# Mutating a nanobody against a YbgC/FadM family thioesterase

The target was a YbgC/FadM family acyl-CoA thioesterase from Cellvibrionales. The site lay across its beta strands and took in nearby loops and both ends of the chain.

Target sequence: MNDFDMKARVYIEDTDAGGIVYYANYLRFMERARTEFFRRLGYLKPALFNGFQFVVRDVSVRYLKPAFLDDELSISVALIGVSRFAFEMSQEIHRFDERLVIGFVKSVCVEEKNKRLTKMPNKLFELLQSHTIQ

Starting nanobody (VHH) sequence: EVQLVESGGGLVQPGGSLRLSCAASGFTVSSYLMSWVRQAPGKGLEWIGRIIYNGRTYYNPSLQSLVTISRDNSKNTLYLQMNSLRAEDTATYYCARGSYGHPHEPDYWGQGTTVTVSS

Computed backbone of the complex, before any changes:
């Protein structure tokens, strides 16, 4: 998989009183894109909750330009690192060719019931390794 | 206009060390995923590693003990430190800029700098 982007429209619920996207809501766009990345790999929501889940441990974000009401955004996902316990992704948010936000996310695999760190299933780990960019 | 200019290549003895530079202009190097790639004579491209905007680095597992990528934001310059060089490290070394949202394909490349490891 060489490309992965999710499209999203900015609705009024995403904006603050000044008509721009509230800075924290970019994290929600990023999360949706990661969910759709896994969906394309065959991991629907039920499969992600079959005894384990991913929780975010680290996020870093640089806000370059604001998004506005009614903008169409493209949210990218690039898998840049994988271990048995975690994955790391680079994500960007664009309006057409204009880059608005750059981000990094590290998520760790935990047991659903007790939230203890656990190894992700072997098939998933191998699949993610094969989709990690160089 | 975006430019990437590699330098620091040359002849080095086996076991030696060399630091390559990639001077960037027309963009801020810390705002992009930046990569080093090499091509040995008659071979395909081999990815060495990359550095992302927050300074994290990622390496080709086969090379990670031999190389270090760093960046000097004040000089807008990317570096590749190479140690314990061998004849198989003879190659042309390129820096490359990851495209917006599509880091799997660089949008700009330097012209390359040649490293020859020979006794």
């Amino acid at each position: 998989m060489n490309d992965f982007d999710m499209k999203a429209r900015v609705y009024i619920e995403d904006t603050d009183a000044g008509g721009i996207v509230y800075y924290a809501n970019y994290l929600r766009f990023m999360e949706r894109a990661r969910t759709e990345f896994f969906r394309r790999l065959g991991y629907l929501k039920p499969a992600l909750f079959n005894g384990f889940q991913f929780v975010v441990r680290d996020v870093s974000v640089r806000y370059l330009k604001p998004a506005f009401l009614d903008d169409e955004l493209s949210i990218s996902v690039a898998l840049i690192g994988v271990s048995r316990f975690a994955f790391e992704m680079s994500q960007e948010i664009h309006r057409f060719d204009e880059r608005l936000v750059i981000g990094f996310v590290k998520s760790v695999c935990v047991e659903e019931k007790n939230k203890r760190l656990t190894k992700m299933p072997n098939k998933l780990f191998e699949l993610l390794q094969s989709h990690t960019i160089q | 206009e975006v430019q990437l200019v590699e330098s620091g290549g040359g002849l080095v003895q086996p076991g030696g060390s060399l630091r390559l530079s990639c001077a960037a202009s027309g963009f801020t190097v810390s705002s992009y995923l930046m990569s080093w790639v090499r091509q040995a004579p008659g071979k395909g491209l081999e990815w060495i590693g990359r550095i992302i905007y927050n300074g994290r680095t990622y390496y080709n597992p086969s090379l990670q003990s031999l190389v270090t990528i760093s960046r000097d934001n004040s000089k807008n310059t990317l570096y590749l430190q190479m140690n314990s060089l061998r004849a198989e490290d003879t190659a042309t070394y390129y820096c490359a800029r990851g495209s917006y949202g599509h880091p799997h394909e660089p949008d700009y490349w330097g012209q390359g700098t040649t490293v020859t490891v020979s006794s």

Residues are numbered sequentially along each chain, without an antibody numbering scheme. Every structure here, like every gain, loss or unchanged result, was a computational estimate and was not measured.

In the starting model, the binder's CDR2 lay on the strands, with Ile52, Tyr53 and Arg56 gathered around the target's Phe104. CDR1 met the target's Arg62 and Arg99, while CDR3 reached its Glu92, His94 and Asp3. The binder's Trp47 and Arg50 rested against the target's C-terminal tail. Each mutant was made from the best design so far and compared with it.

## Mutant 1: Ser30 to Asn, Tyr100 to Phe

Ser30 to Asn in CDR1 and Tyr100 to Phe in CDR3 left the nanobody a stronger predicted binder. Asn30 kept the backbone hydrogen bond to the target's Arg62, and Phe100 packed against the target's His94 and Arg99 as tyrosine had. These unchanged contacts did not explain the gain, and neither mutation could be credited alone. Both were carried forward.

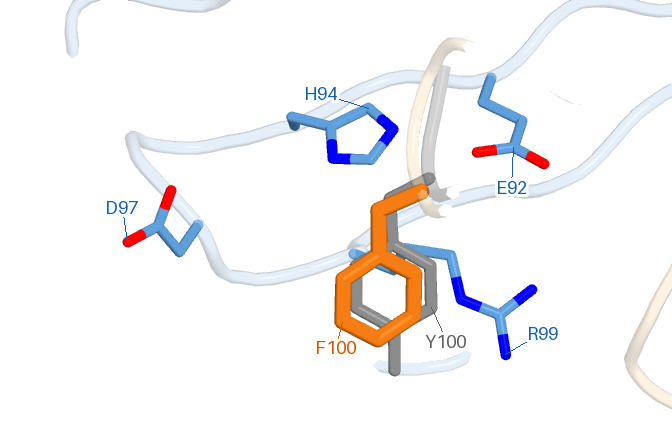
Tyr100 to Phe, with the old side chain gray, the new one orange, and the target's Glu92, His94, Asp97 and Arg99 blue. Dashes in these pictures mark polar contacts in a single prediction; the text follows the consensus of the predictions, so the two can differ.

## Mutant 2: Phe100 to Tyr, Gly101 to Val

With Phe100 to Tyr and Gly101 to Val in CDR3, the modelled interaction lost strength against the best design so far. Phe100 had lain against the target's His94 and Arg99, and the Gly101 backbone had hydrogen-bonded to the target's Glu92. The mutant could not be placed reliably and was dropped. Since the starting design had accommodated Tyr100, valine was the likelier cause.

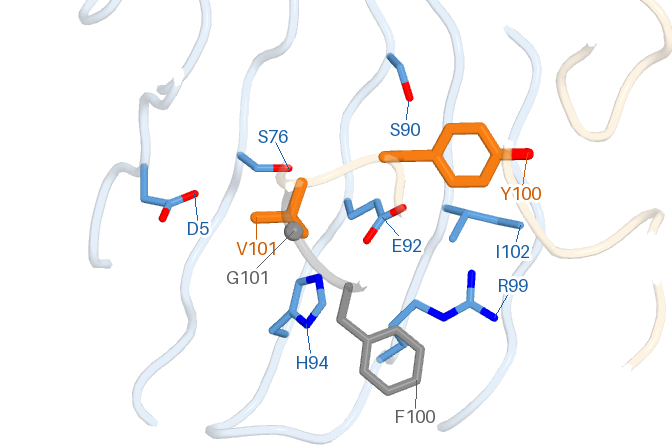
Phe100 to Tyr and Gly101 to Val, laid onto the earlier design's pose near the target's Glu92, His94 and Arg99.

## Mutant 3: Tyr32 to Glu, Phe100 to Asn

The predicted effect of Tyr32 to Glu and Phe100 to Asn on binding was about neutral. In CDR1, Glu32 replaced aromatic packing against the target's Arg99 with a salt bridge. Asn100 only grazed the target's His94, Asp97 and Arg99, and the binder's Tyr53 lost a hydrogen bond to the backbone of target Ile102. The new charge pair may have offset those losses. Neither mutation was kept.

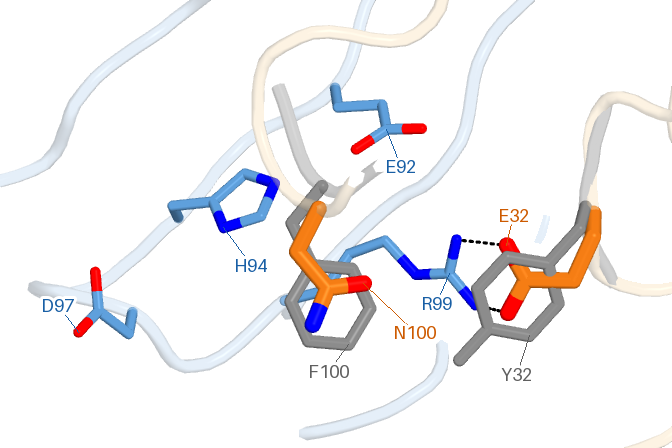
Tyr32 to Glu and Phe100 to Asn, with the target's Glu92, His94, Asp97 and Arg99.

## Mutant 4: Gly101 to Val

Gly101 to Val alone was predicted to make the nanobody bind far worse. Where glycine had offered its backbone to the target's Glu92, valine gave no dependable model of the complex. A hydrophobic, beta-branched residue may have suited neither the shape of this loop nor its polar surroundings. Glycine stayed.

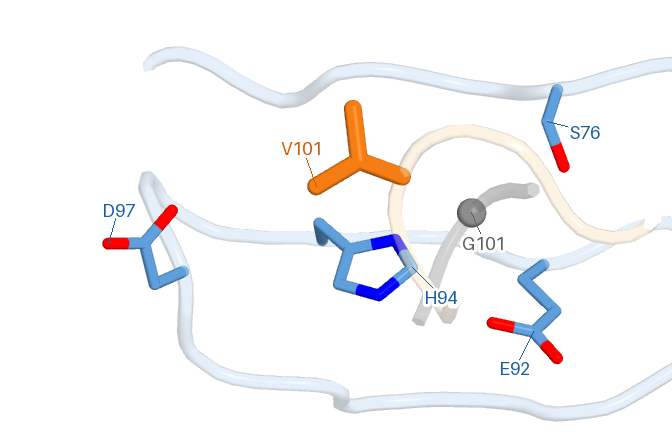
Gly101 to Val, with the target's Ser76, Glu92, His94 and Asp97.

## Mutant 5: Ser31 to Val, Tyr32 to Asp

Under Ser31 to Val and Tyr32 to Asp in CDR1, the computed interface became much weaker. Ser31 had hydrogen-bonded to the target's Arg62 and, through its backbone, to the target's Arg99, against which Tyr32 also packed. No trustworthy pose emerged, and the pair was discarded. Losing the serine hydroxyl may have mattered, but its effect could not be separated from that of Asp32.

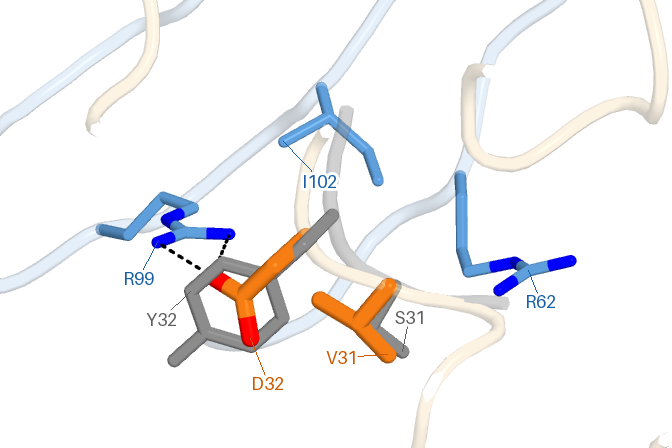
Ser31 to Val and Tyr32 to Asp beside the target's Arg62, Arg99 and Ile102.

## Mutant 6: Arg50 to Gly, Arg56 to Ser

Arg50 to Gly and Arg56 to Ser in CDR2 left a far weaker predicted binder. Arg50 had packed against the target's Ile133 and Gln134 and hydrogen-bonded to their backbone. In the best design so far, Arg56 lay on the target's Phe104 and formed a salt bridge with its Asp58. The mutant's placement was uncertain, but such short replacements probably could not reach these partners. Both arginines stayed.

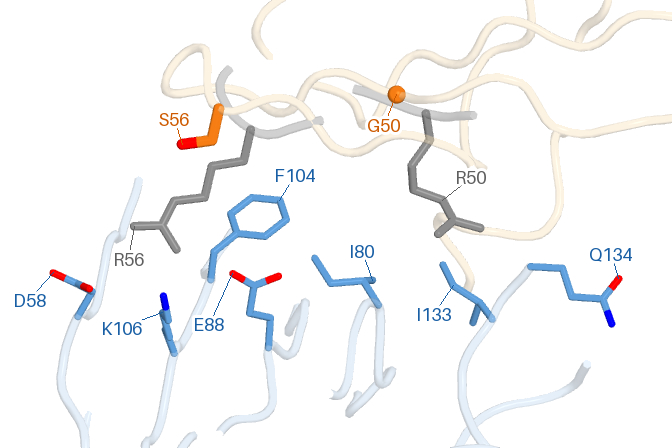
Arg50 to Gly and Arg56 to Ser, with the target's Asp58, Phe104, Ile133 and Gln134.

## Mutant 7: Ser31 to His, Phe100 to Tyr

With Ser31 to His and Phe100 to Tyr, the modelled interaction lost a great deal of strength. There was no reliable pose to show what became of the Ser31 hydrogen bonds or the Phe100 packing. Tyr100 had fitted in the starting design, so suspicion fell on histidine, perhaps too bulky to replace serine beside the target's Arg62. The mutant was set aside.

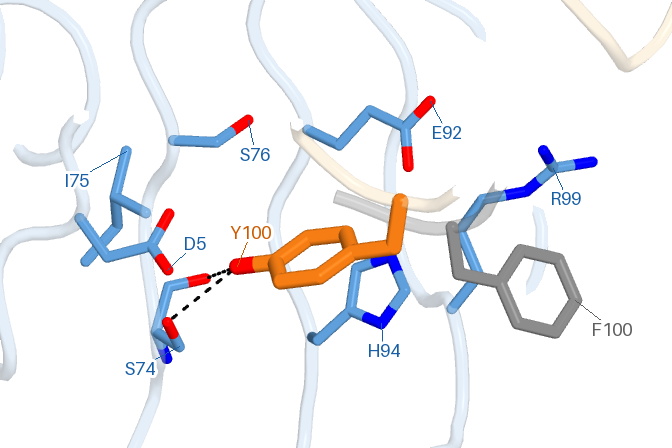
Phe100 to Tyr near the target's Ser76, Glu92, His94 and Arg99.

## Mutant 8: Tyr58 to Asn

The computed effect of Tyr58 to Asn on binding was strongly unfavorable. This CDR2 tyrosine had covered the target's Ile80, Gly81 and Glu88 and hydrogen-bonded to that glutamate. The mutant found no convincing position on the target. Asparagine can form hydrogen bonds too, but it presumably lacked the reach and broad surface of the ring. Tyr58 was retained.

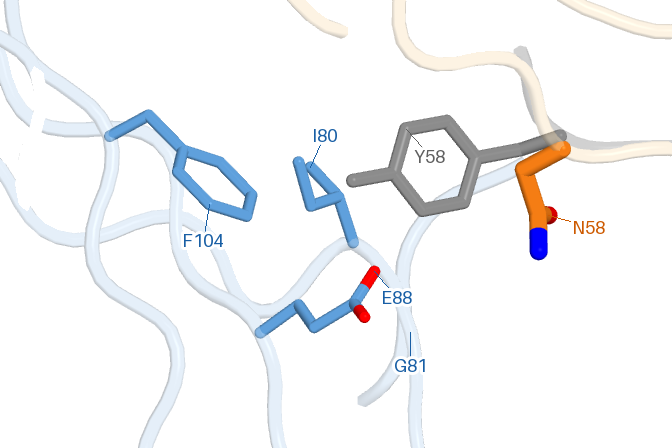
Tyr58 to Asn, laid onto the earlier design's pose by the target's Ile80, Gly81, Glu88 and Phe104.

## Mutant 9: Tyr32 to Asn, Phe100 to Tyr, Gly101 to Val

Tyr32 to Asn, Phe100 to Tyr and Gly101 to Val were together predicted to make the nanobody bind far worse. The old residues had engaged the target's Arg99, His94 and Glu92, whereas the new ones could not be located with confidence. Val101 had caused a large loss by itself, so the result said little about Asn32. None was adopted.

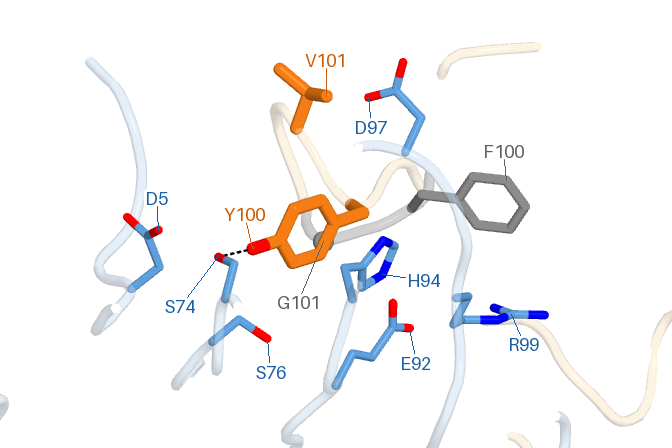
Phe100 to Tyr and Gly101 to Val, with the target's Glu92, His94, Asp97 and Arg99.

## Mutant 10: Asn30 to Ser, Ser31 to Lys

Under Asn30 to Ser and Ser31 to Lys, the predicted interface became weaker. Both positions lost their hydrogen bonds to the target's Arg62. Lys31 kept the backbone bond to target Arg99, but the binder's Tyr32 no longer packed there, and its Arg50 shifted from the target's Ile133 toward Ile80 and Thr132. A positive charge near two target arginines was plausibly unwelcome. The pair was not kept.

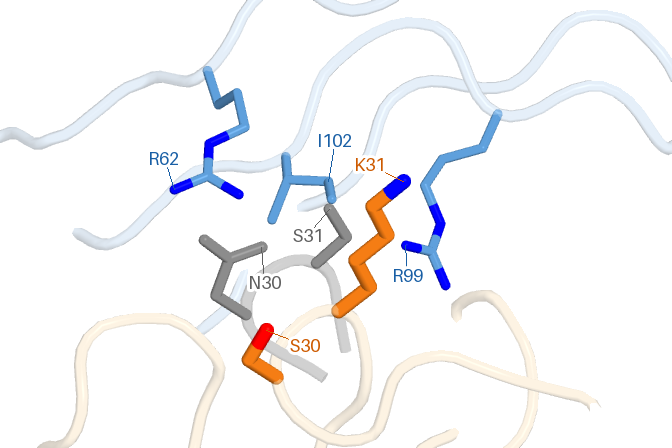
Asn30 to Ser and Ser31 to Lys beside the target's Arg62, Arg99 and Ile102.

## Mutant 11: Tyr32 to Asn, Gly98 to Leu

Tyr32 to Asn and Gly98 to Leu left the nanobody a stronger predicted binder. Asn32 only brushed the target's Arg99, where tyrosine had packed. In CDR3, Leu98 made glancing contact with the target's Ile133 and Gln134, where glycine had had no steady partner.

Elsewhere, the binder's Phe100 moved its packing from target Arg99 to Glu92, and its Pro103 settled against target Ile133. Two hydrogen bonds disappeared, from binder Gly101 to target Glu92 and from binder Tyr53 to the backbone of target Ile102. The gain may therefore have come from reseating CDR3, though neither mutation was isolated. Both were carried forward.

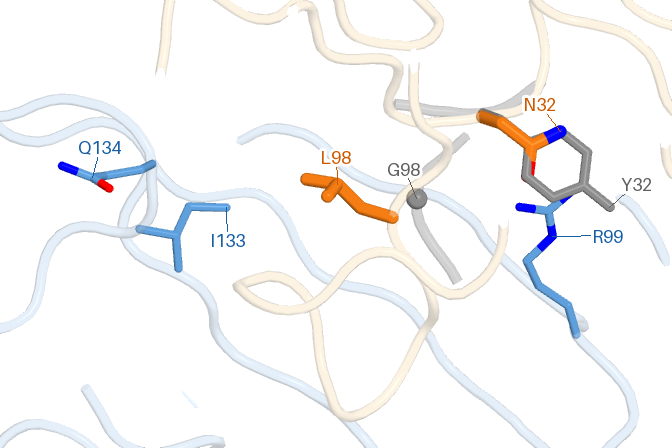
Tyr32 to Asn and Gly98 to Leu, with the target's Arg99, Ile133 and Gln134.

## Mutant 12: Tyr53 to Phe

With Tyr53 to Phe in CDR2, the modelled interaction gained strength over the best design so far. Tyrosine had hydrogen-bonded to the side chain and backbone of the target's Ser60 while packing against its Arg62, Ile102, Gly103 and Phe104. Phenylalanine gave up those bonds but extended the packing to target Ser60 and Val61, and the binder's Asn54 also closed against that serine. Close contact with the strands was apparently worth more than the hydroxyl, which is costly to strip of water. Phe53 was kept.

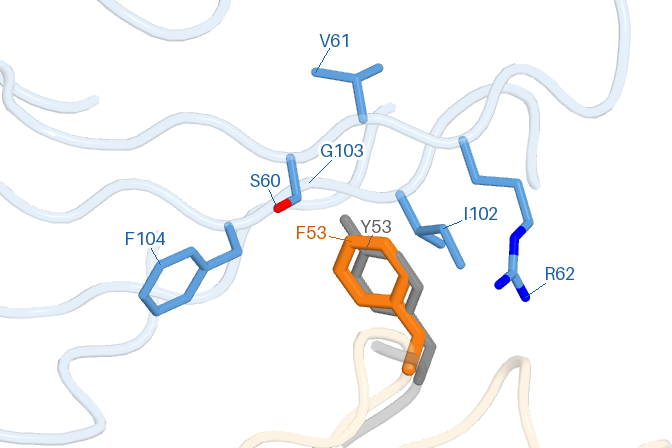
Tyr53 to Phe among the target's Ser60, Val61, Arg62, Ile102, Gly103 and Phe104.

## Mutant 13: Phe53 to Met

The predicted effect of Phe53 to Met on binding was strongly unfavorable. The ring had spanned two target segments, Ser60 to Arg62 and Ile102 to Phe104, and without it no credible pose was found. Methionine is hydrophobic but flexible, which suggested that this patch called for a flat, rigid side chain. Phenylalanine stayed.

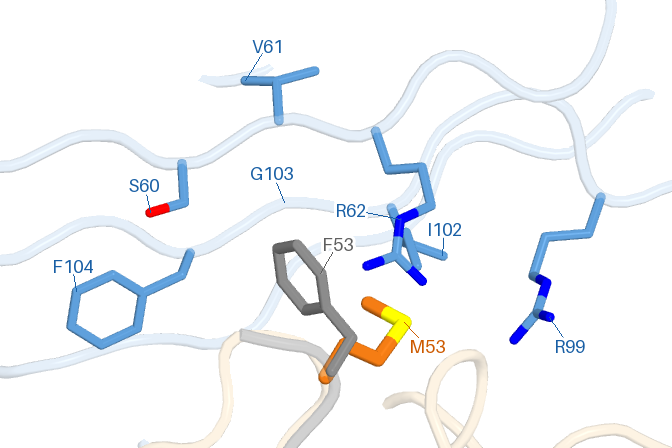
Phe53 to Met, laid onto the earlier design's pose near the target's Ser60, Arg62, Ile102 and Phe104.

## Mutant 14: Arg50 to Lys, Phe100 to Tyr, Gly101 to Lys

Arg50 to Lys, Phe100 to Tyr and Gly101 to Lys were predicted to make the nanobody bind better. Lys50 kept hydrogen bonds to the backbone of target Ile80 and Ile133, lost the one to Gln134, and packed against Ile80 instead of Ile133. Phe100 had by now lain against the target's Ala78, Ser90 and Glu92, whereas Tyr100 covered its Glu92 and His94.

Gly101 had merely skimmed the target's Asp3, but Lys101 formed a salt bridge with its Asp97. A close approach of like charges, binder Arg56 and target Lys106, also disappeared. The salt bridge was an appealing explanation, though it was not tested alone. All three mutations were carried forward.

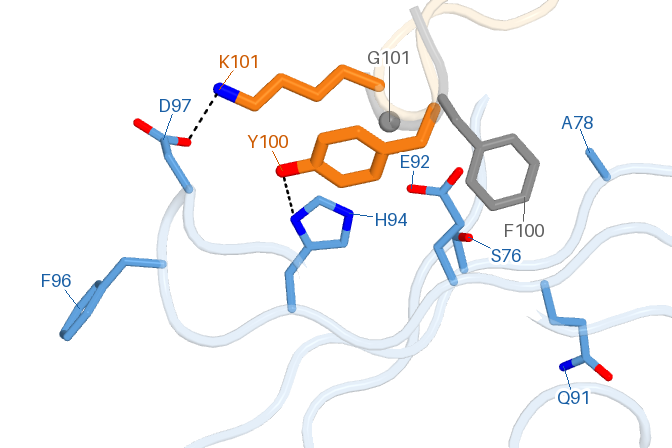
Phe100 to Tyr and Gly101 to Lys, with the target's Ala78, Glu92, His94 and Asp97.

## Mutant 15: Lys50 to Arg

Under Lys50 to Arg, the computed interface became neither appreciably stronger nor weaker. Arginine regained the hydrogen bond to the backbone of target Gln134 and packed against the target's Ile133 and Gln134 in place of Ile80. Either long, basic side chain seemed to serve, which pointed to positions 100 and 101 as the source of the preceding gain. Lys50 remained.

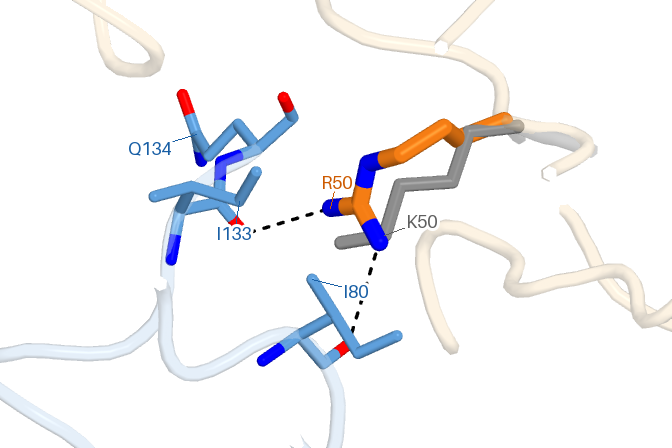
Lys50 to Arg beside the target's Ile80, Ile133 and Gln134.

## Mutant 16: Phe53 to Tyr, Lys101 to Val, Glu105 to Ile

Phe53 to Tyr, Lys101 to Val and Glu105 to Ile left a weaker predicted binder. Tyr53 hydrogen-bonded to the target's Ser60 and the backbone of its Val61, but the binder's Asn54 stopped packing against that serine. Val101 gave up the salt bridge to target Asp97 for a faint contact with Asp3. Position 105 in CDR3 had no steady target contact in either form. Earlier results made both Tyr53 and Val101 plausible causes, and the mutant was dropped.

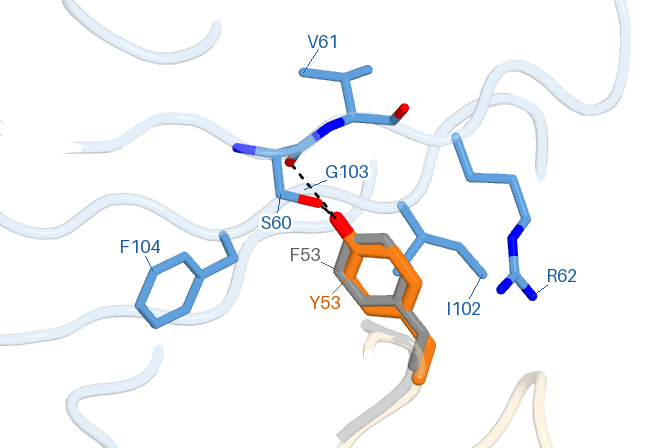
Phe53 to Tyr among the target's Ser60, Val61, Arg62, Ile102, Gly103 and Phe104.

## Mutant 17: Ser31 to Lys, Phe53 to Met

With Ser31 to Lys and Phe53 to Met, the modelled interaction lost much of its strength. Lys31 kept the backbone bond to target Arg99 and packed against Ile102, but lost the hydrogen bond to Arg62. Of the broad target patch under the ring, Met53 held only Ile102, and its backbone no longer bonded to Arg62. The binder's Asn54 also lost its packing on target Ser60. New contact between binder Pro103 and target Asn2 evidently did not compensate, and neither mutation was kept.

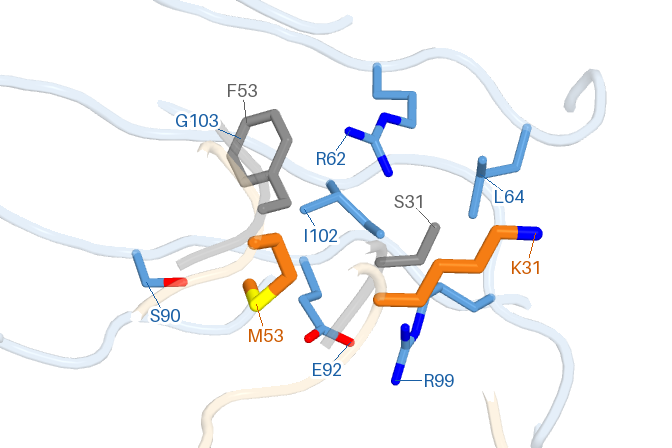
Ser31 to Lys and Phe53 to Met, with the target's Arg62, Arg99, Ile102 and Gly103.

## The resulting design and what the target wants

The best design overall was mutant 14, which had a confidently modelled interface and was predicted to bind far better than the start. It carried Ser30 to Asn, Tyr32 to Asn, Arg50 to Lys, Tyr53 to Phe, Gly98 to Leu and Gly101 to Lys, with position 100 back at tyrosine.

Final sequence: EVQLVESGGGLVQPGGSLRLSCAASGFTVNSNLMSWVRQAPGKGLEWIGKIIFNGRTYYNPSLQSLVTISRDNSKNTLYLQMNSLRAEDTATYYCARLSYKHPHEPDYWGQGTTVTVSS

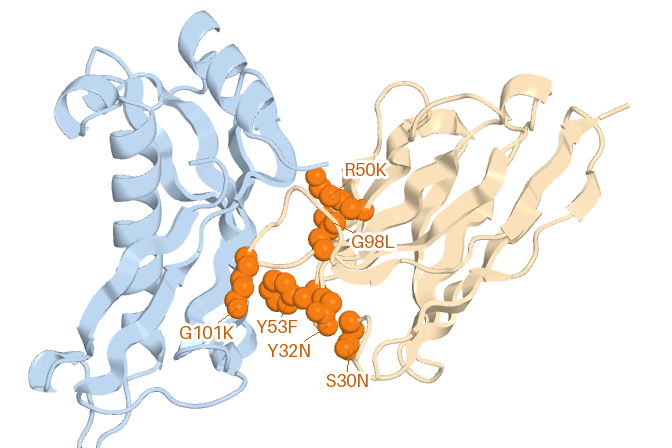
The whole final complex, with the target pale blue, the binder pale orange and the side chains that differ from the start as orange spheres.

The predictions favored an interface built on aromatic rings in CDR2: phenylalanine at 53 across the target's strands, and tyrosine at 58 over its Ile80 and Glu88. Lysine and arginine served about equally at 50, reaching the target's backbone at Ile80 and the tail. Arg56 paired with the target's Asp58, though it was never changed alone.

In CDR1, the predictions favored a small hydrogen-bonding serine at 31, next to the target's Arg62. In CDR3 they accepted either phenylalanine or tyrosine at 100, and preferred the design pairing Tyr100 with a lysine at 101 that reached the target's Asp97. Asn32 and Leu98 helped as a pair despite little direct contact.

The changes to avoid, on these predictions, were removing the ring at 53 or 58, shortening 50 and 56 together, and placing valine at 101. Larger residues at 31 were also suspect, since every mutant carrying one fared worse, although always alongside another mutation.